Interviewer: An arginine on a loop, just ahead of a helix, marks this site on accessory regulator V from Mammaliicoccus.

The target reads: MAEGFNESIQEMVNYENKLTSLKNEKRLSLVDFIILEEIYRSEEITIREILNGKLTELYSRPSNIGTNLAKLYRKGLLKKYRSESDERKVYYYMEDKQKENYVEMVKDI

The starting 87-residue minibinder reads: NDFPEPSEEQARRTYRVAARHFREARRRNPGASPQALSDAAFLEIMELGELEDELDFFLILVFNAILANGGGLDQAEILRRARRAMQ

How should we read each step?

Designer: Every structure and change in binding here is predicted, not measured. Each step makes substitutions in the binder and is compared with the baseline, the best design so far. Only improvements carry forward.

Interviewer: We begin with aspartate in place of Phe3, which rests on target Ala70 and Arg74, and tyrosine in place of Leu43, which meets target Ile47, Arg48 and Leu51. Improvement or regression?

Designer: A predicted regression, with no reliable bound structure. Charge at one greasy contact or bulk at the other could be responsible.

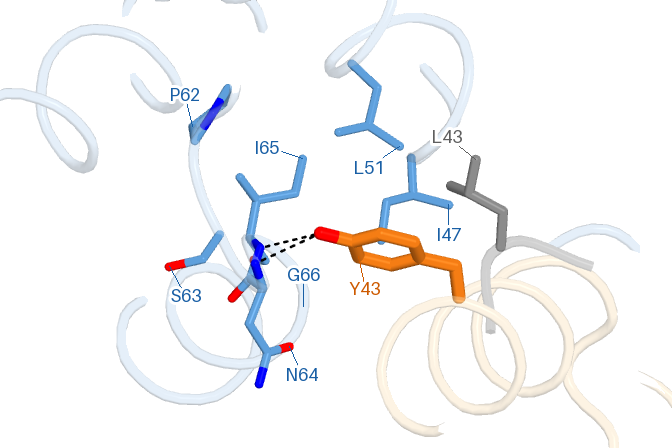
Tyrosine (orange) in place of Leu43 (gray), with target residues including Ile47, Leu51 and Pro62 in blue. These views use one predicted model apiece and draw its polar contacts as dashes; a bond that most other predictions lack is treated as absent in the text.

Interviewer: What would you anticipate from tyrosine in place of Phe57, which has no lasting contact with the target?

Designer: Essentially no change in predicted binding. Tyrosine finds no steady partner either, so its hydroxyl probably adds little.

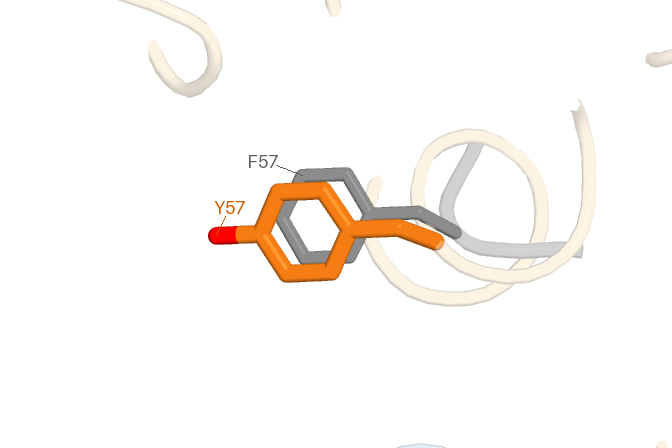
Tyrosine in place of Phe57, with no target residue near enough to draw.

Interviewer: Would lysine in place of Ile60, which lies against target Thr67, bind weaker or stronger?

Designer: Much stronger, by prediction, and it becomes the baseline. Lysine keeps the Thr67 contact, reaches target Ser63 and hydrogen-bonds to Asn64. A long chain with a polar tip seems to suit this polar patch. Elsewhere, binder Asp56 trades its salt bridge with target Lys80 for contact with Ala70.

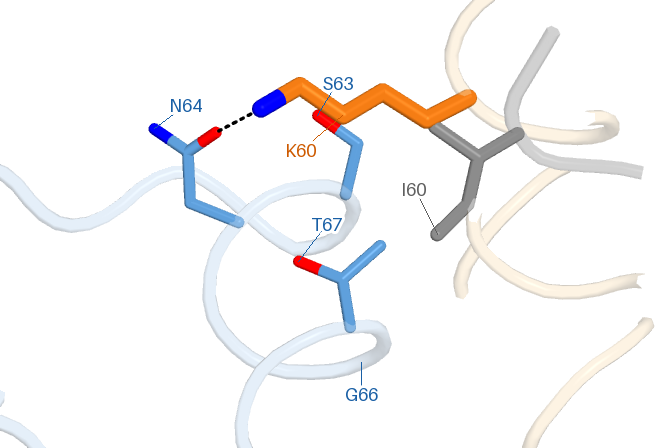
Lysine in place of Ile60, beside target Ser63, Asn64 and Thr67.

Interviewer: Take asparagine in place of that Lys60, with leucine in place of Phe3, now against target Ala70, Lys71 and Arg74. Is that an improvement?

Designer: No, a large predicted regression, with no trustworthy pose. Asparagine may be too short, or the ring may be missed.

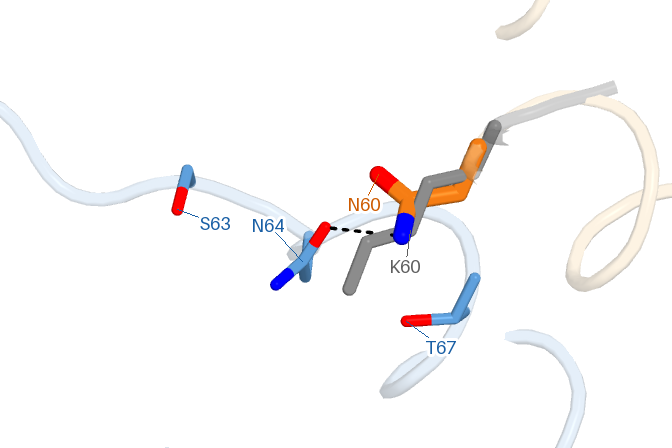
Asparagine in place of Lys60, near target Ser63, Asn64 and Thr67.

Interviewer: How's binding affected by tyrosine in place of Leu48, whose backbone hydrogen-bonds to target Arg82, plus histidine in place of Phe57, now touching target Thr67?

Designer: Negatively, in the model. Tyrosine keeps the backbone bond, hydrogen-bonds to target Glu87 and meets Lys89, while histidine only grazes Thr67. That loss may outweigh the gains, but the contacts don't settle it.

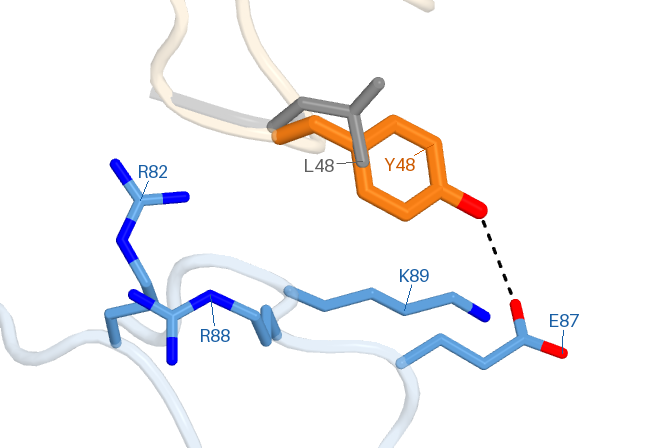
Tyrosine in place of Leu48, near target Arg82, Glu87 and Lys89.

Interviewer: Next, alanine in place of Leu43 and threonine in place of Asp53. The leucine nestles among target Ile47, Arg48, Leu51 and Pro62; the aspartate touches target Tyr73 and pairs with Lys80. Improvement or regression?

Designer: A large computed regression, without a dependable pose. Alanine probably underfills the hydrophobic patch, and threonine cannot form a salt bridge.

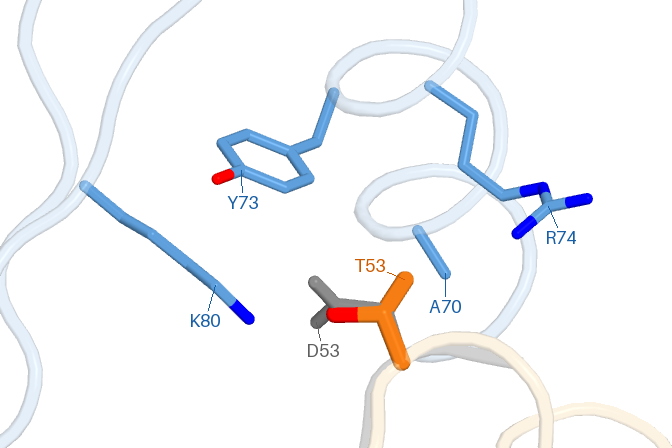
Threonine in place of Asp53, overlaid on the earlier pose near target Tyr73 and Lys80.

Interviewer: At those same contacts, what do you anticipate from isoleucine in place of Leu43 and valine in place of Asp53?

Designer: A steep predicted decline. Isoleucine retains only target Leu51, valine touches Ala70, and binder Asp39 loses its salt bridge to target Arg61. Branching near the backbone, at either position, may unseat the binder.

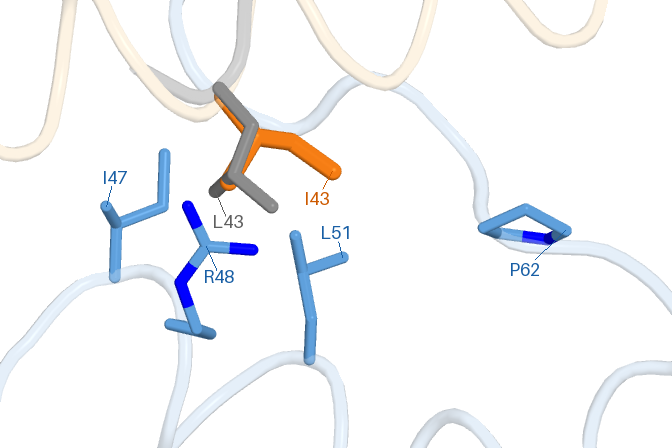
Isoleucine in place of Leu43, near target Ile47, Arg48, Leu51 and Pro62.

Interviewer: Weaker or stronger with tryptophan in place of Phe42, which covers target Pro62, Ser63 and Gly66?

Designer: Far weaker, the prediction says. Tryptophan lies against target Ile47 and Leu51 instead. Binder Glu44 gains a salt bridge to target Arg48, but the bridge to Arg61 disappears, suggesting that the larger ring shifts the interface.

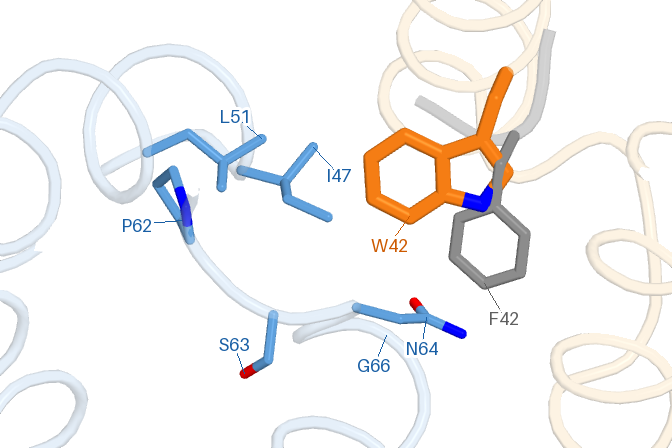
Tryptophan in place of Phe42, near target Ile47, Leu51 and Pro62.

Interviewer: Does phenylalanine in place of Leu43, on the target patch around Ile47 and Leu51, improve binding?

Designer: No, it is predicted to be far worse, and no convincing complex emerges. Being hydrophobic is apparently not enough here; leucine's shape seems to matter.

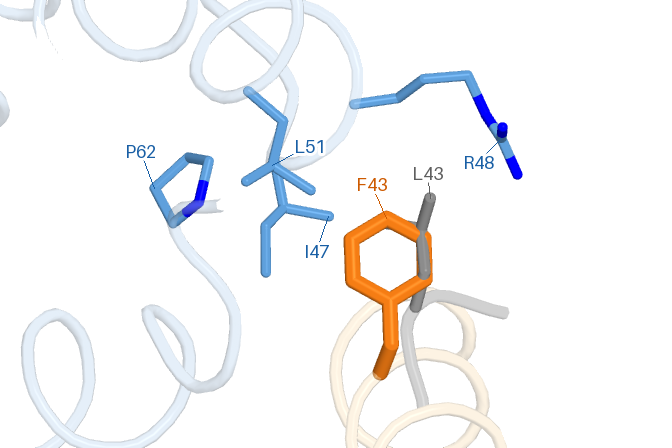
Phenylalanine in place of Leu43, near target Ile47, Arg48, Leu51 and Pro62.

Interviewer: How's binding affected by glutamine in place of Gly49, whose backbone hydrogen-bonds to target Arg82?

Designer: Very negatively, as computed, and the pose is uncertain. This binder loop may need glycine's flexibility or small size.

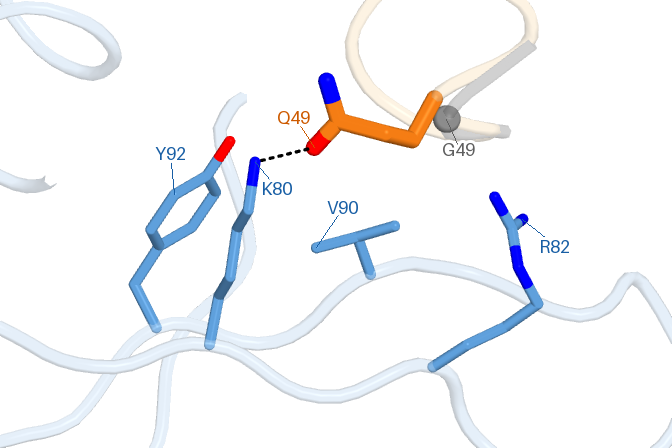
Glutamine in place of Gly49, near target Lys80, Arg82 and Val90.

Interviewer: Consider serine in place of Asp53, the partner of target Tyr73 and Lys80, with glutamate in place of Leu67, which only brushes target Arg61. Improvement or regression?

Designer: A predicted improvement, so both enter the baseline. Serine hydrogen-bonds to Lys80, and glutamate forms a salt bridge with Arg61. The new charge pair plausibly helps, though neither substitution can take sole credit.

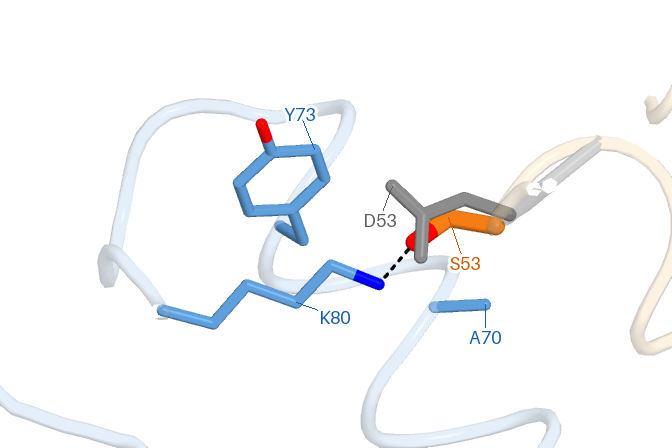
Serine in place of Asp53, near target Ala70, Tyr73 and Lys80.

Interviewer: What would you expect from threonine in place of Asp39 and phenylalanine in place of Glu47? The aspartate pairs with target Arg61; the glutamate pairs with target Arg48 and shares a backbone hydrogen bond with Val90.

Designer: A sharp predicted decline, with no credible placement. Removing two acids that face arginines probably spoils the charge match.

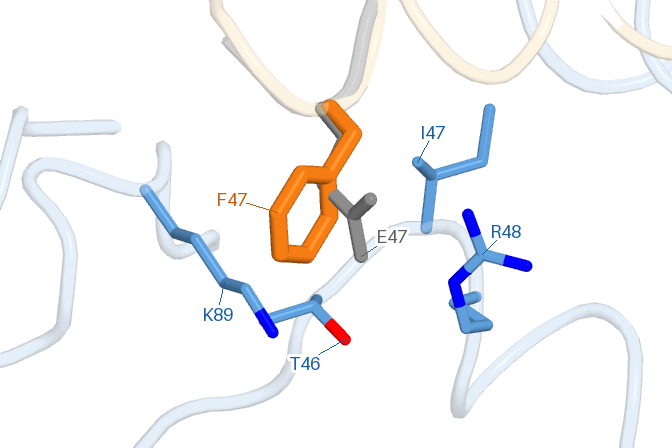
Phenylalanine in place of Glu47, overlaid on the earlier pose near target Arg48 and Lys89.

Interviewer: Now tyrosine in place of Phe57 and histidine in place of Lys60. Both old residues touch target Thr67, and the lysine also holds Ser63 and Asn64. Weaker or stronger?

Designer: Weaker, as modelled. Tyrosine stays on Thr67, while histidine hydrogen-bonds to Ser63 but loses the other two. Since tyrosine alone is neutral earlier, histidine's shorter reach is the likelier cause.

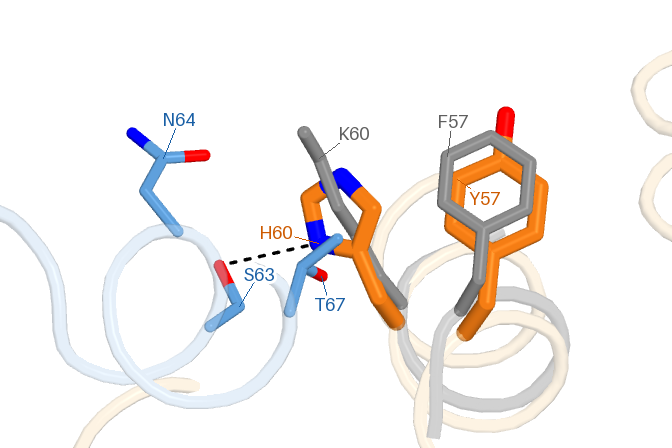
Histidine in place of Lys60 and tyrosine in place of Phe57, near target Ser63, Asn64 and Thr67.

Interviewer: Is tryptophan in place of Pro4, with glutamine in place of Glu54, an improvement? Both originals just skim target Arg74.

Designer: No, a large predicted regression. Neither newcomer keeps a steady contact, and binder Phe3 leaves target Ala70, Lys71 and Arg74. Perhaps proline holds that neighbouring ring in position.

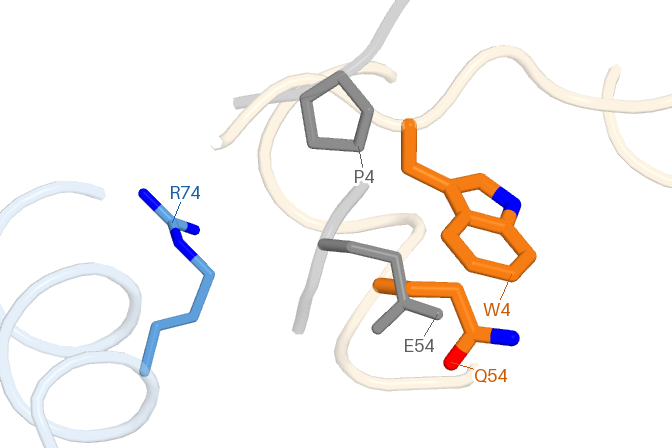
Tryptophan in place of Pro4 and glutamine in place of Glu54, with target Arg74.

Interviewer: How's binding affected by tyrosine in place of Gln35, which scarcely reaches target Arg61, and phenylalanine in place of Met46, which sits on target Ile47 and Gly66?

Designer: Very negatively, by prediction, with no reliable pose. A rigid ring may not fit where methionine bends, although the tyrosine could contribute.

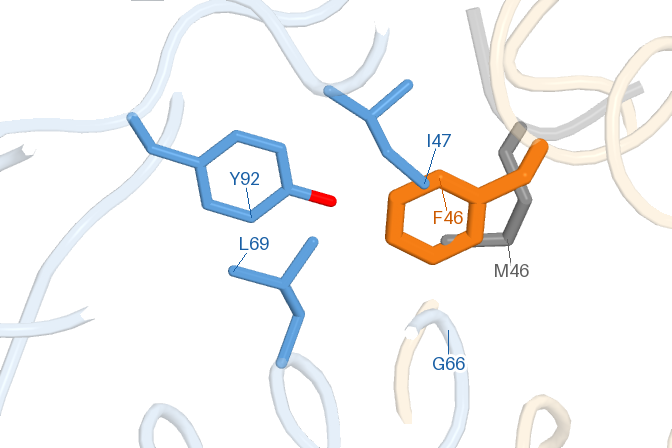
Phenylalanine in place of Met46, near target Ile47, Gly66 and Leu69.

Interviewer: Is tyrosine in place of Asp56, which touches target Ala70, an improvement or a regression?

Designer: A predicted improvement, and it joins the baseline. Tyrosine spans target Gly66 and Ala70, small residues that probably leave room for a ring. Binder Met46 gains target Pro62, although some contacts go, including binder Gly49's backbone bond to target Arg82.

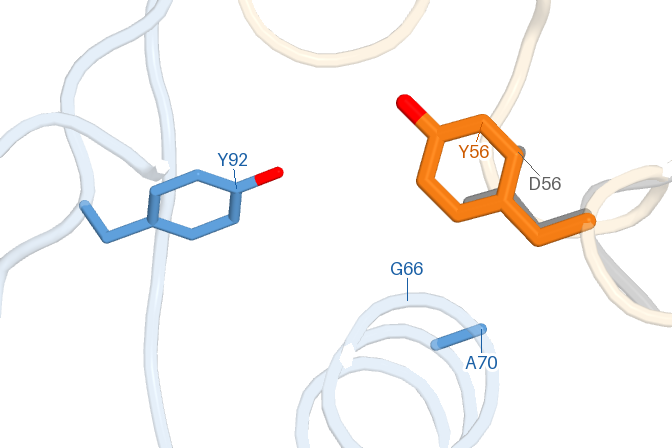
Tyrosine in place of Asp56, near target Gly66, Ala70 and Tyr92.

Interviewer: What do you anticipate from just leucine in place of Phe3, which now leans on target Ala70 and Lys71?

Designer: A large computed decline, leaving the pose unresolved. With no accompanying substitution, this suggests that the broad aromatic face matters.

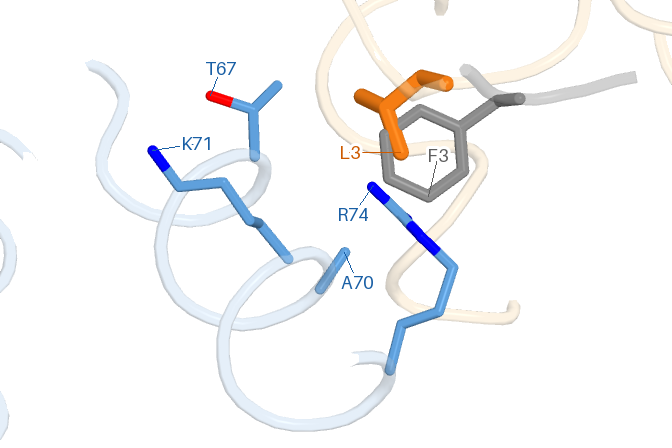
Leucine in place of Phe3, near target Ala70, Lys71 and Arg74.

Interviewer: Take tyrosine in place of Phe42, on target Pro62 and Ser63, and glutamate in place of Leu43, on the target's Ile47 and Leu51 patch. Weaker or stronger?

Designer: Much weaker is the prediction, with no dependable structure. Burying a charge is probably costly, and the extra hydroxyl may also fit poorly.

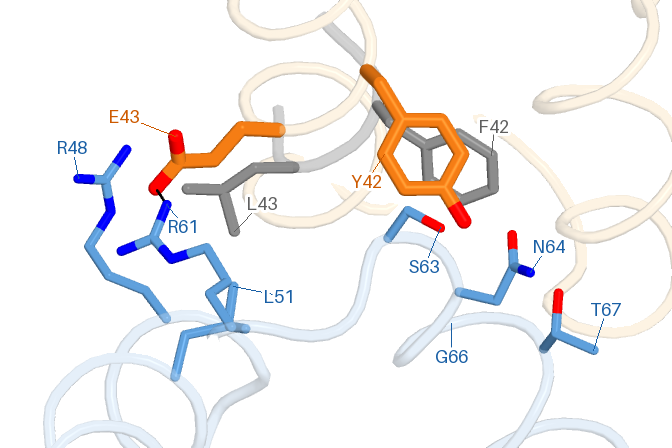
Glutamate in place of Leu43 and tyrosine in place of Phe42, near target Arg48, Leu51 and Ser63.

Interviewer: Does proline in place of Ser53, which touches target Ala70 and hydrogen-bonds to Lys80, improve binding?

Designer: No, predicted binding is neither better nor worse, so serine stays. Proline rests against target Ala70, Tyr73 and Lys80, and binder Gly49 regains its bond to target Arg82, perhaps offsetting the lost hydrogen bond.

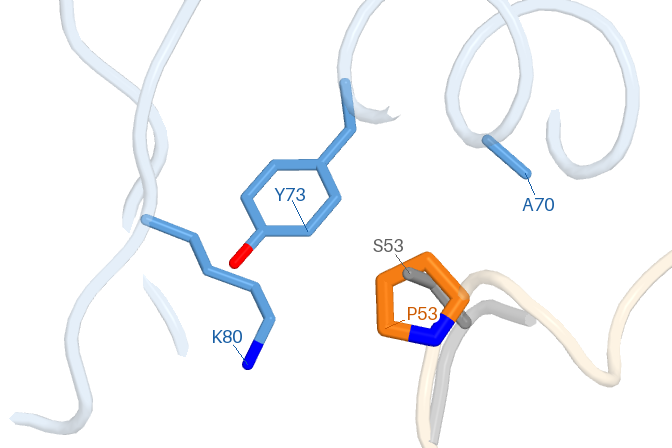
Proline in place of Ser53, near target Ala70, Tyr73 and Lys80.

Interviewer: Which design comes out best?

Designer: The one carrying Ser53, Tyr56, Lys60 and Glu67, which has a confidently modelled interface and is predicted to bind far better than the start.

It reads: NDFPEPSEEQARRTYRVAARHFREARRRNPGASPQALSDAAFLEIMELGELESELYFFLKLVFNAIEANGGGLDQAEILRRARRAMQ

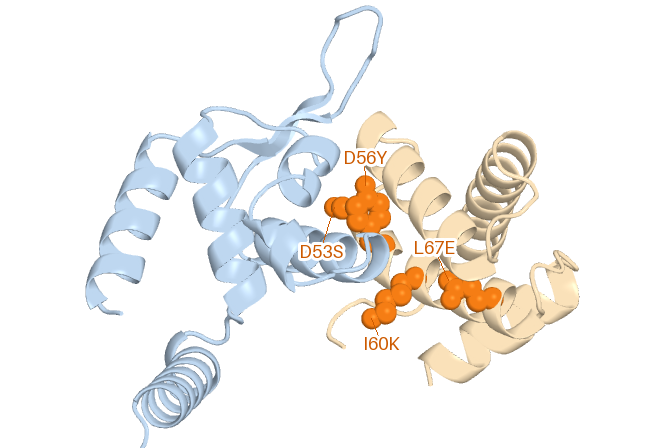
The final complex, with the target pale blue, the binder pale orange and the substituted side chains as orange spheres.

Interviewer: So what does this target want from a binder?

Designer: The predictions favor a closely fitted hydrophobic centre, with binder Phe42, Leu43 and Met46 over target Ile47, Leu51 and Pro62. They favor aromatic rings, binder Phe3, Tyr56 and Phe57, along the target helix from Gly66 to Lys71. Acids meet the basic rim: binder Asp39 and Glu67 pair with target Arg61, and binder Glu47 with target Arg48 and Lys89. Binder position 60 does best with a long lysine that reaches target Asn64, while position 53 accepts serine or proline.

In the binder, the predictions argue against enlarging Phe42, putting a ring at Leu43, trading Phe3 for leucine or giving Gly49 a long side chain. Removing the acids at 39 and 47, shortening Lys60 and replacing Pro4 or Met46 also look risky, though that evidence comes only from paired substitutions.